Reshaping a minibinder against a Pectobacterium DUF1436 protein

Let us begin with the surface that the binder covered. On our target, a DUF1436 domain-containing protein from Pectobacterium, it spanned several strands and the neighboring helices and loops, mixing hydrophobic patches with charged side chains. An 88-residue minibinder met it with its second and third helices, a strand and connecting loops.

The target sequence was: MKIYDAIIYEYNDKYFIIQRSRQDKSQAESPSENVALAAALPTNVDITTLGKEALTAIDNYGVVDPAYDPWELKELRKQLCGWVGARSYTGLIKNCRIVLLYKDFDEEKIKVIPFDN

The starting binder was: DLEEIAREGRRIIEEAAADAENIEEAVEVGDTTINIESLSDEERRRFRRLRRRLPRFVVPLDAPPEVVAIVIRALILMLRLLRRRRRR

Co-folded model of the target and the binder:
Amino acid sequence: MKIYDAIIYEYNDKYFIIQRSRQDKSQAESPSENVALAAALPTNVDITTLGKEALTAIDNYGVVDPAYDPWELKELRKQLCGWVGARSYTGLIKNCRIVLLYKDFDEEKIKVIPFDN
Amino acid sequence: DLEEIAREGRRIIEEAAADAENIEEAVEVGDTTINIESLSDEERRRFRRLRRRLPRFVVPLDAPPEVVAIVIRALILMLRLLRRRRRR
Repeated sequence: MKIYDAIIYEYNDKYFIIQRSRQDKSQAESPSENVALAAALPTNVDITTLGKEALTAIDNYGVVDPAYDPWELKELRKQLCGWVGARSYTGLIKNCRIVLLYKDFDEEKIKVIPFDN
Repeated sequence: DLEEIAREGRRIIEEAAADAENIEEAVEVGDTTINIESLSDEERRRFRRLRRRLPRFVVPLDAPPEVVAIVIRALILMLRLLRRRRRR
């Protein structure tokens, strides 16, 4: 099964599009890990730009190696907070909205999945 | 109330899709039984199993960027509506 994804945080009137990679390439179903900020766009951005940046981030799945091991939670949280300009991870999670873009090559579909954080 | 939220999500997509071609057949709305394999351990801890009750939206691989963007915006708006209702 081949799956690419990207995740979008909506926070402080911006969309932060996060590029991801598989945590453990030796395991076909290991989770994804945030590896790069692909774009930071105002929420009133035109739909062509938003869609192109989102699709590009998905298609760059796996290109950047993770900087941290999956258990280095403080580093992962600090990295994400730095990208989006949040003072704390708890404050970010309370005040953001999250959508996962999940590209399933076997089903030939892109699934757009909201998080209830 | 989950059906109401799904209807509102569908309506938001349909209103936004007035500017995009062929979105009506390209988008599915339903229960959000999601594949959690791509979620990190942190994301799983923050997001409860109740996530499976949120609508998911599905588009084909060749969907235009505009369709993808409309779906993203619609879901963000749906999440805003969900949070407003929970505060009441």

Every structure and binding effect here was computed, not measured. Each variant added one binder mutation to the baseline, meaning the best design up to that point.

1. We began with p.Pro65Tyr, in the third helix, where proline rested against target Gly51, Lys52 and Leu55. The substitution was predicted to be neutral for affinity. Tyrosine kept those neighbors and reached target Thr48, but the extra coverage apparently added little, and proline stayed.

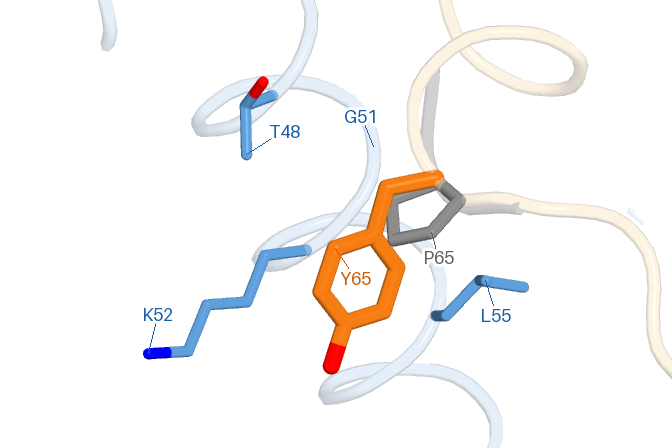
The p.Pro65Tyr site, with the old side chain in gray, the new one in orange, and target Thr48, Gly51, Lys52 and Leu55 in blue. The close-ups each come from a single predicted structure, whose polar contacts are dashed; the text counts only contacts that most of the models share.

2. In the second helix, p.Arg46Glu reversed the charge of a residue lying against target Ile93. With this change, the binder was expected to bind equally well. Glutamate found no lasting partner, suggesting that the Ile93 contact was worth little.

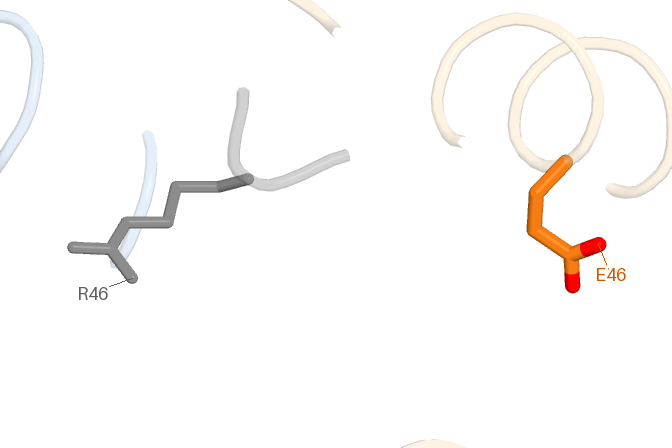
The p.Arg46Glu site, with the old binder overlaid on the new pose and no target residue near enough to draw.

3. The mutation p.Leu39Phe enlarged a loop residue that touched target Phe115. Relative to the baseline, it seemed to leave modelled complex formation unaffected. The ring also reached target Leu100 and Tyr102, so there was apparently room for more hydrophobic bulk, but no reward for it.

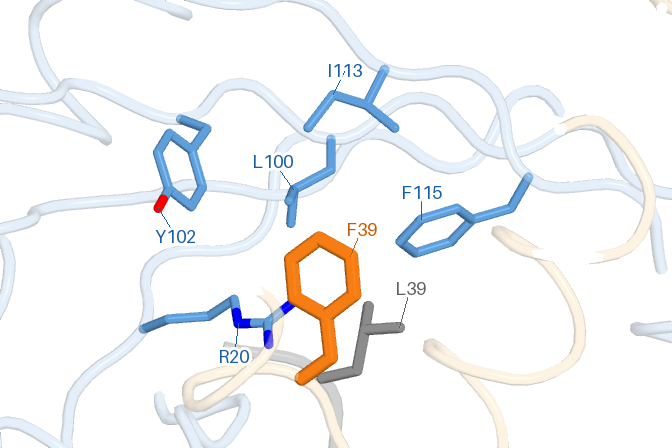
The p.Leu39Phe mutation among target Arg20, Leu100, Tyr102, Ile113 and Phe115.

4. Next door, p.Ser38His replaced a serine that hydrogen-bonded to target Asp5 and, through its backbone, to Arg20 and Ser32. Predicted binding strength was higher than for the baseline, and the mutation was carried forward. Histidine kept the Ser32 bond, gave up the others, and settled against target Ile3 and Arg22, hydrogen-bonding to the latter. Binder Asn35 also gained a hydrogen bond to target Glu29. A ring that was both larger and polar probably suited this mixed surface.

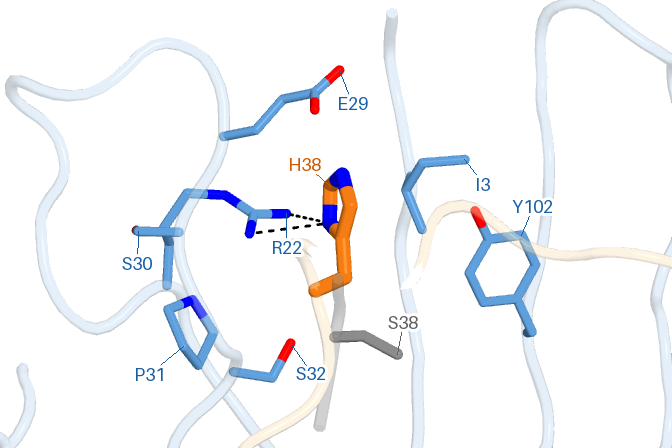
The p.Ser38His mutation with nearby target residues, including Ile3, Arg22, Glu29 and Ser32.

5. In the second helix, p.Leu50Ala trimmed a side chain lying against target Pro114, Phe115 and Asp116. The substitution enhanced predicted affinity and joined His38 in the baseline. Alanine kept the same neighbors, while binder Asn35 gained contact with target Ile3, and binder Leu39 with target Leu100 and Phe115. The Asn35 bond to target Glu29 disappeared, as did a salt bridge from binder Glu28 to target Lys109. Perhaps the smaller side chain let the helix and nearby loop seat more comfortably.

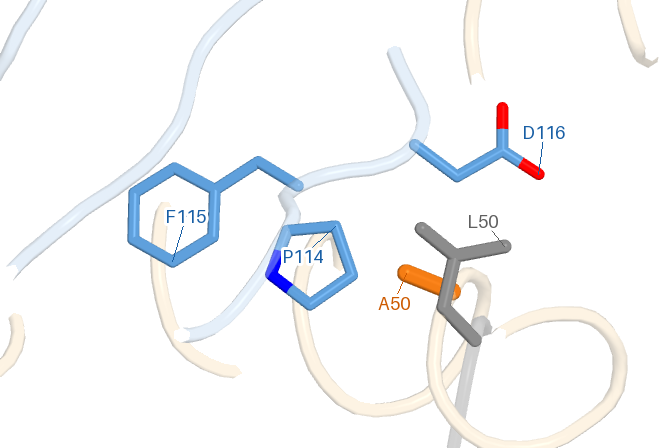
The p.Leu50Ala mutation against target Pro114, Phe115 and Asp116.

6. With p.Glu37Gly, we removed a loop side chain that only grazed target Ala28. The resulting binder was predicted to bind just as well. Glycine merely brushed target Glu29, Ser30 and Pro31, so there was probably little interaction to lose.

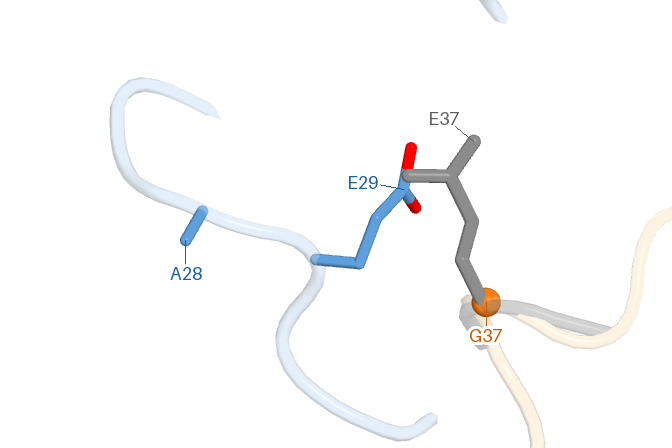
The p.Glu37Gly mutation near target Ala28 and Glu29.

7. The mutation p.Leu54Val shortened a loop residue resting on target Pro114. Compared with the baseline, computed complex formation seemed unchanged. Valine still reached the proline, and either aliphatic side chain presumably covered it adequately.

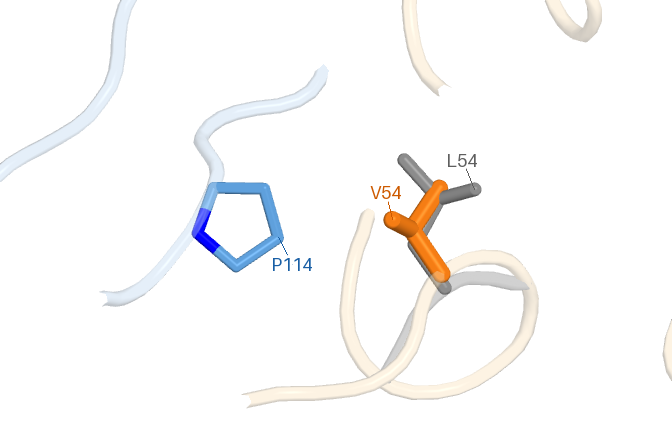
The p.Leu54Val mutation beside target Pro114.

8. In the third helix, p.Leu75Ile moved the branch point of a side chain touching target Val99, Val112, Ile113 and Pro114. Predicted binding strength seemed level with the baseline. Isoleucine retained all but Ile113, which likely preserved enough of the hydrophobic fit.

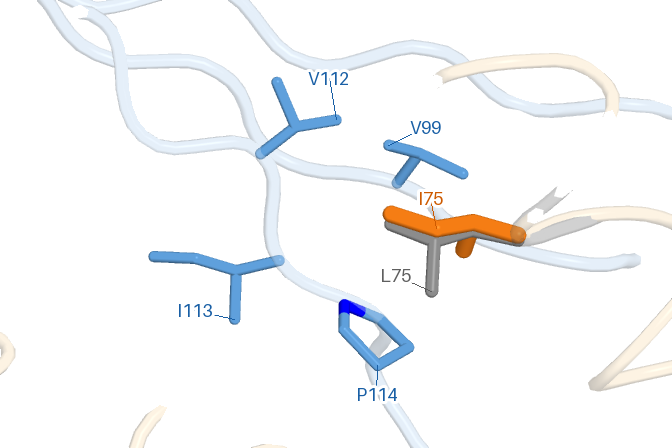
The p.Leu75Ile mutation among target Val99, Val112, Ile113 and Pro114.

9. Then p.Ser40Ala took the hydroxyl from a loop residue in glancing contact with target Pro31. The substitution was neutral for computed affinity. Alanine sat just as lightly, and the hydroxyl had apparently contributed little.

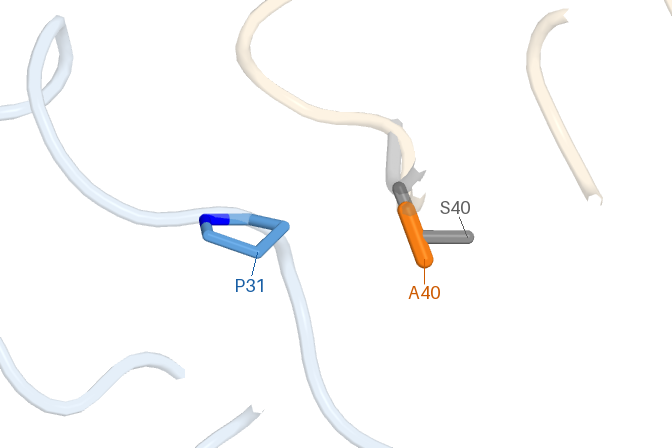
The p.Ser40Ala mutation beside target Pro31.

10. In the first helix, p.Ile12Val shortened a residue with no persistent target contact. Once it was made, the binder was expected to bind about as well as before. Valine also stayed clear of the target, which probably explained the indifference.

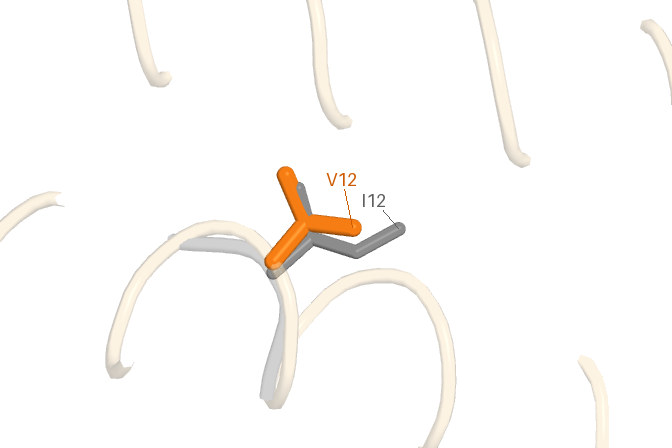
The p.Ile12Val site, with no target residue close enough to show.

11. The mutation p.Arg73Glu reversed a charge in the third helix, where arginine hydrogen-bonded to the backbone of target Thr43 and Val45. Relative to the baseline, predicted complex formation seemed unaffected. Glutamate lost those bonds and leaned against target Leu50 instead. Either the bonds mattered little or the new contact offset them.

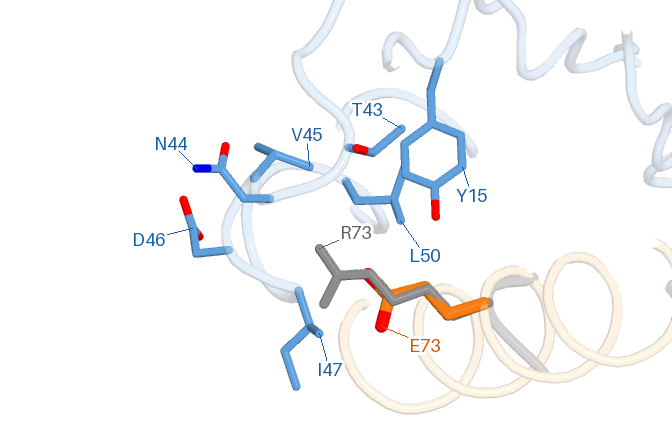
The p.Arg73Glu mutation with surrounding target residues, including Thr43, Val45, Ile47 and Leu50.

12. We returned to binder position 46 with p.Arg46Ala. In this baseline, arginine hydrogen-bonded to target Tyr89 and Asn117, lay along Ile93 and Phe115 through Asn117, and shared a backbone hydrogen bond with Asp116. Modelled binding strength seemed on a par with the baseline. Alanine kept only the Phe115 contact and the backbone bond, suggesting that the long side chain was dispensable.

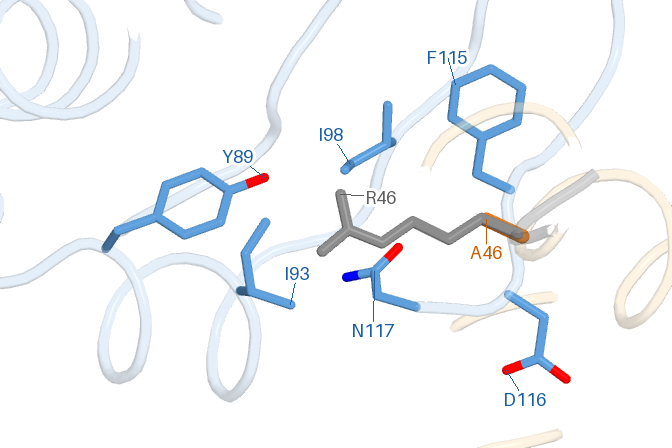
The p.Arg46Ala mutation near target Tyr89, Ile93, Ile98, Phe115, Asp116 and Asn117.

13. One helical turn away, p.Glu43Ala replaced a glutamate that formed a salt bridge with target Arg20 and touched Phe115. The substitution reduced predicted affinity, so glutamate stayed. Alanine had no lasting target contact. Binder Asn35 also lost target Ile3, binder Leu39 lost target Phe115, and binder Glu42 lost its salt bridge to target Arg77. Glu43 may therefore have both paired with a positive charge and steadied the surrounding interface.

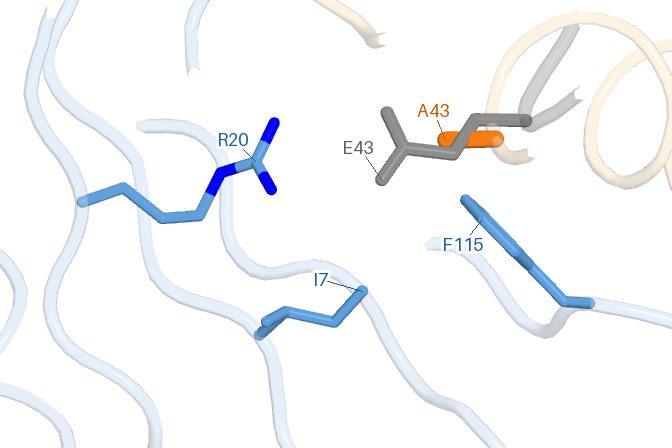
The p.Glu43Ala mutation near target Ile7, Arg20 and Phe115.

14. The mutation p.Leu61Gln made a loop residue polar. Leucine lay against target Lys103, Phe105, Glu108 and Lys109, with a backbone hydrogen bond to Glu108. With glutamine there, the binder was predicted to bind equally well. Of those partners only Phe105 was lost, so this largely charged patch apparently did not require a hydrophobic residue.

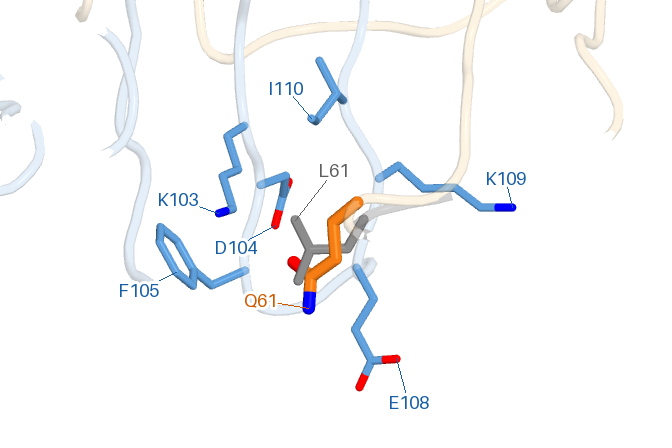
The p.Leu61Gln mutation with target neighbors including Lys103, Phe105, Glu108 and Lys109.

15. With p.Arg46Ser, a small polar residue replaced the arginine that reached target Tyr89, Ile93 and Phe115 through Asn117. Against the baseline, modelled complex formation seemed neither favored nor disfavored. Serine, like alanine, kept the Phe115 contact and the backbone bond to Asp116, again implying that arginine's reach brought little net benefit.

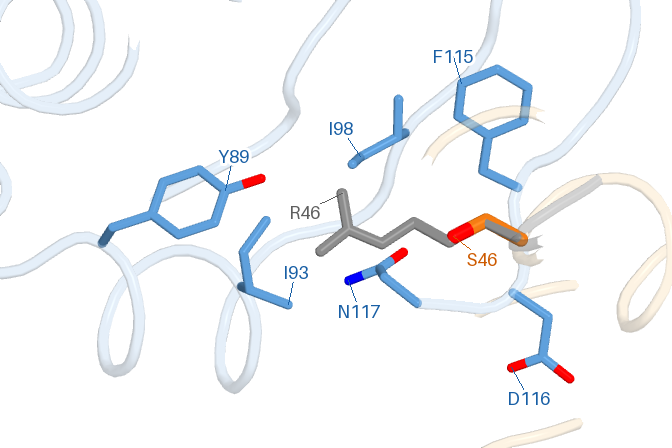
The p.Arg46Ser mutation near target Tyr89, Ile93, Ile98, Phe115, Asp116 and Asn117.

16. The mutation p.Leu61Gly removed the whole side chain resting against target Lys103, Phe105, Glu108 and Lys109. Computed binding strength seemed level with the baseline. Glycine's backbone kept the Glu108 bond and added one to Lys103, while several contacts shifted elsewhere. Together with the glutamine variant, this suggested that backbone pairing was sufficient here.

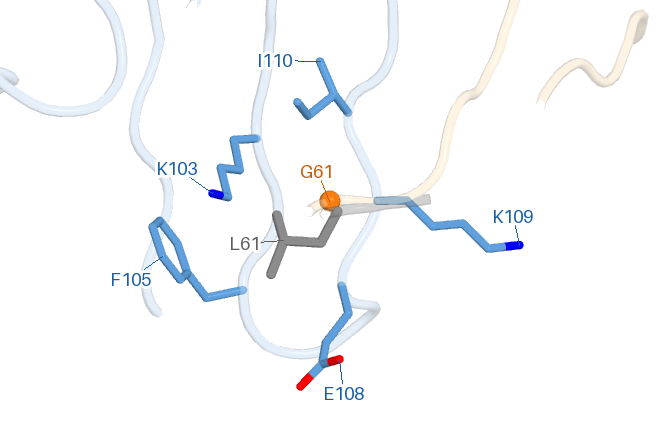
The p.Leu61Gly mutation beside target Lys103, Phe105, Glu108, Lys109 and Ile110.

17. In the second helix, p.Glu42Leu replaced a glutamate that formed a salt bridge with target Arg77 and both touched and hydrogen-bonded to Tyr89. The substitution was predicted to be neutral for affinity. Leucine only skimmed those residues, and binder Arg46 lost its hydrogen bond to target Asn117. The Arg77 bridge thus appeared expendable, so its loss alone was unlikely to explain the p.Glu43Ala result.

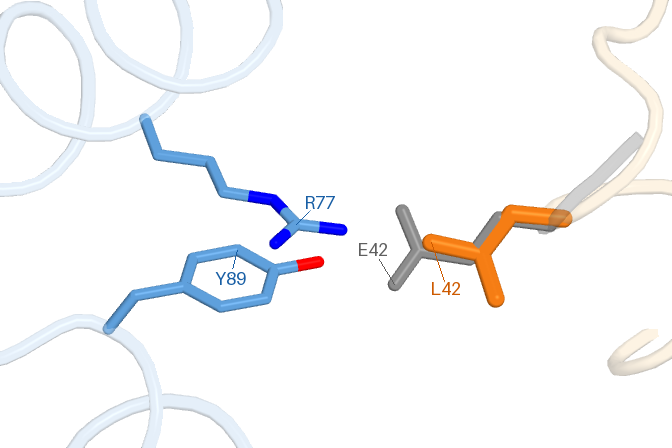
The p.Glu42Leu mutation beside target Arg77 and Tyr89.

The best design overall carried just p.Ser38His and p.Leu50Ala. It was predicted to bind far better than the starting binder, and its interface was modelled with confidence.

Its sequence was: DLEEIAREGRRIIEEAAADAENIEEAVEVGDTTINIEHLSDEERRRFRRARRRLPRFVVPLDAPPEVVAIVIRALILMLRLLRRRRRR

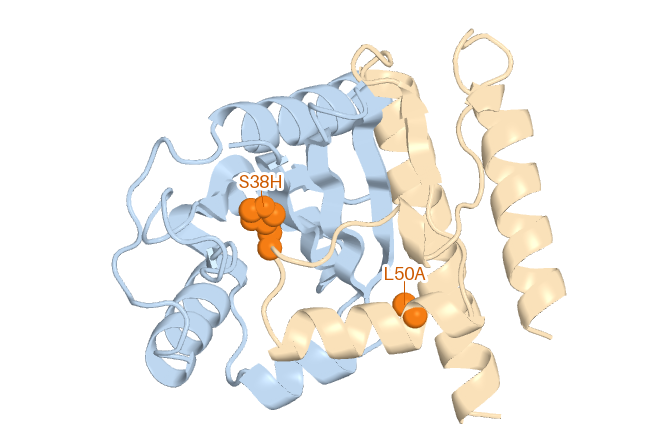
The whole final complex, with the target in pale blue, the binder in pale orange, and the p.Ser38His and p.Leu50Ala side chains as orange spheres.

So what did this target want from a binder? The predictions favored histidine over serine at binder position 38, beside target Ile3, although its Arg22 contacts did not persist in the final model. They favored a small alanine over leucine at binder position 50, against target Pro114 through Asp116, and an acidic glutamate at binder position 43, facing target Arg20.

Beyond these, the modelled interface rested on backbone pairing of binder Phe57 and Val59 with target Val112 and Ile110, and on hydrophobic binder residues such as Ile72, Leu75, Ile76 and Leu79 covering the target's strands. Of that group only Leu75 was varied, and conservatively, so the need for each remained an inference. Binder positions 42, 46, 61 and 73 each tolerated quite different chemistry, while larger aromatic rings at 39 and 65 added contacts without predicted gain. The predictions therefore favored keeping His38, avoiding leucine's bulk at position 50, and not trimming away the Glu43 side chain that reached target Arg20.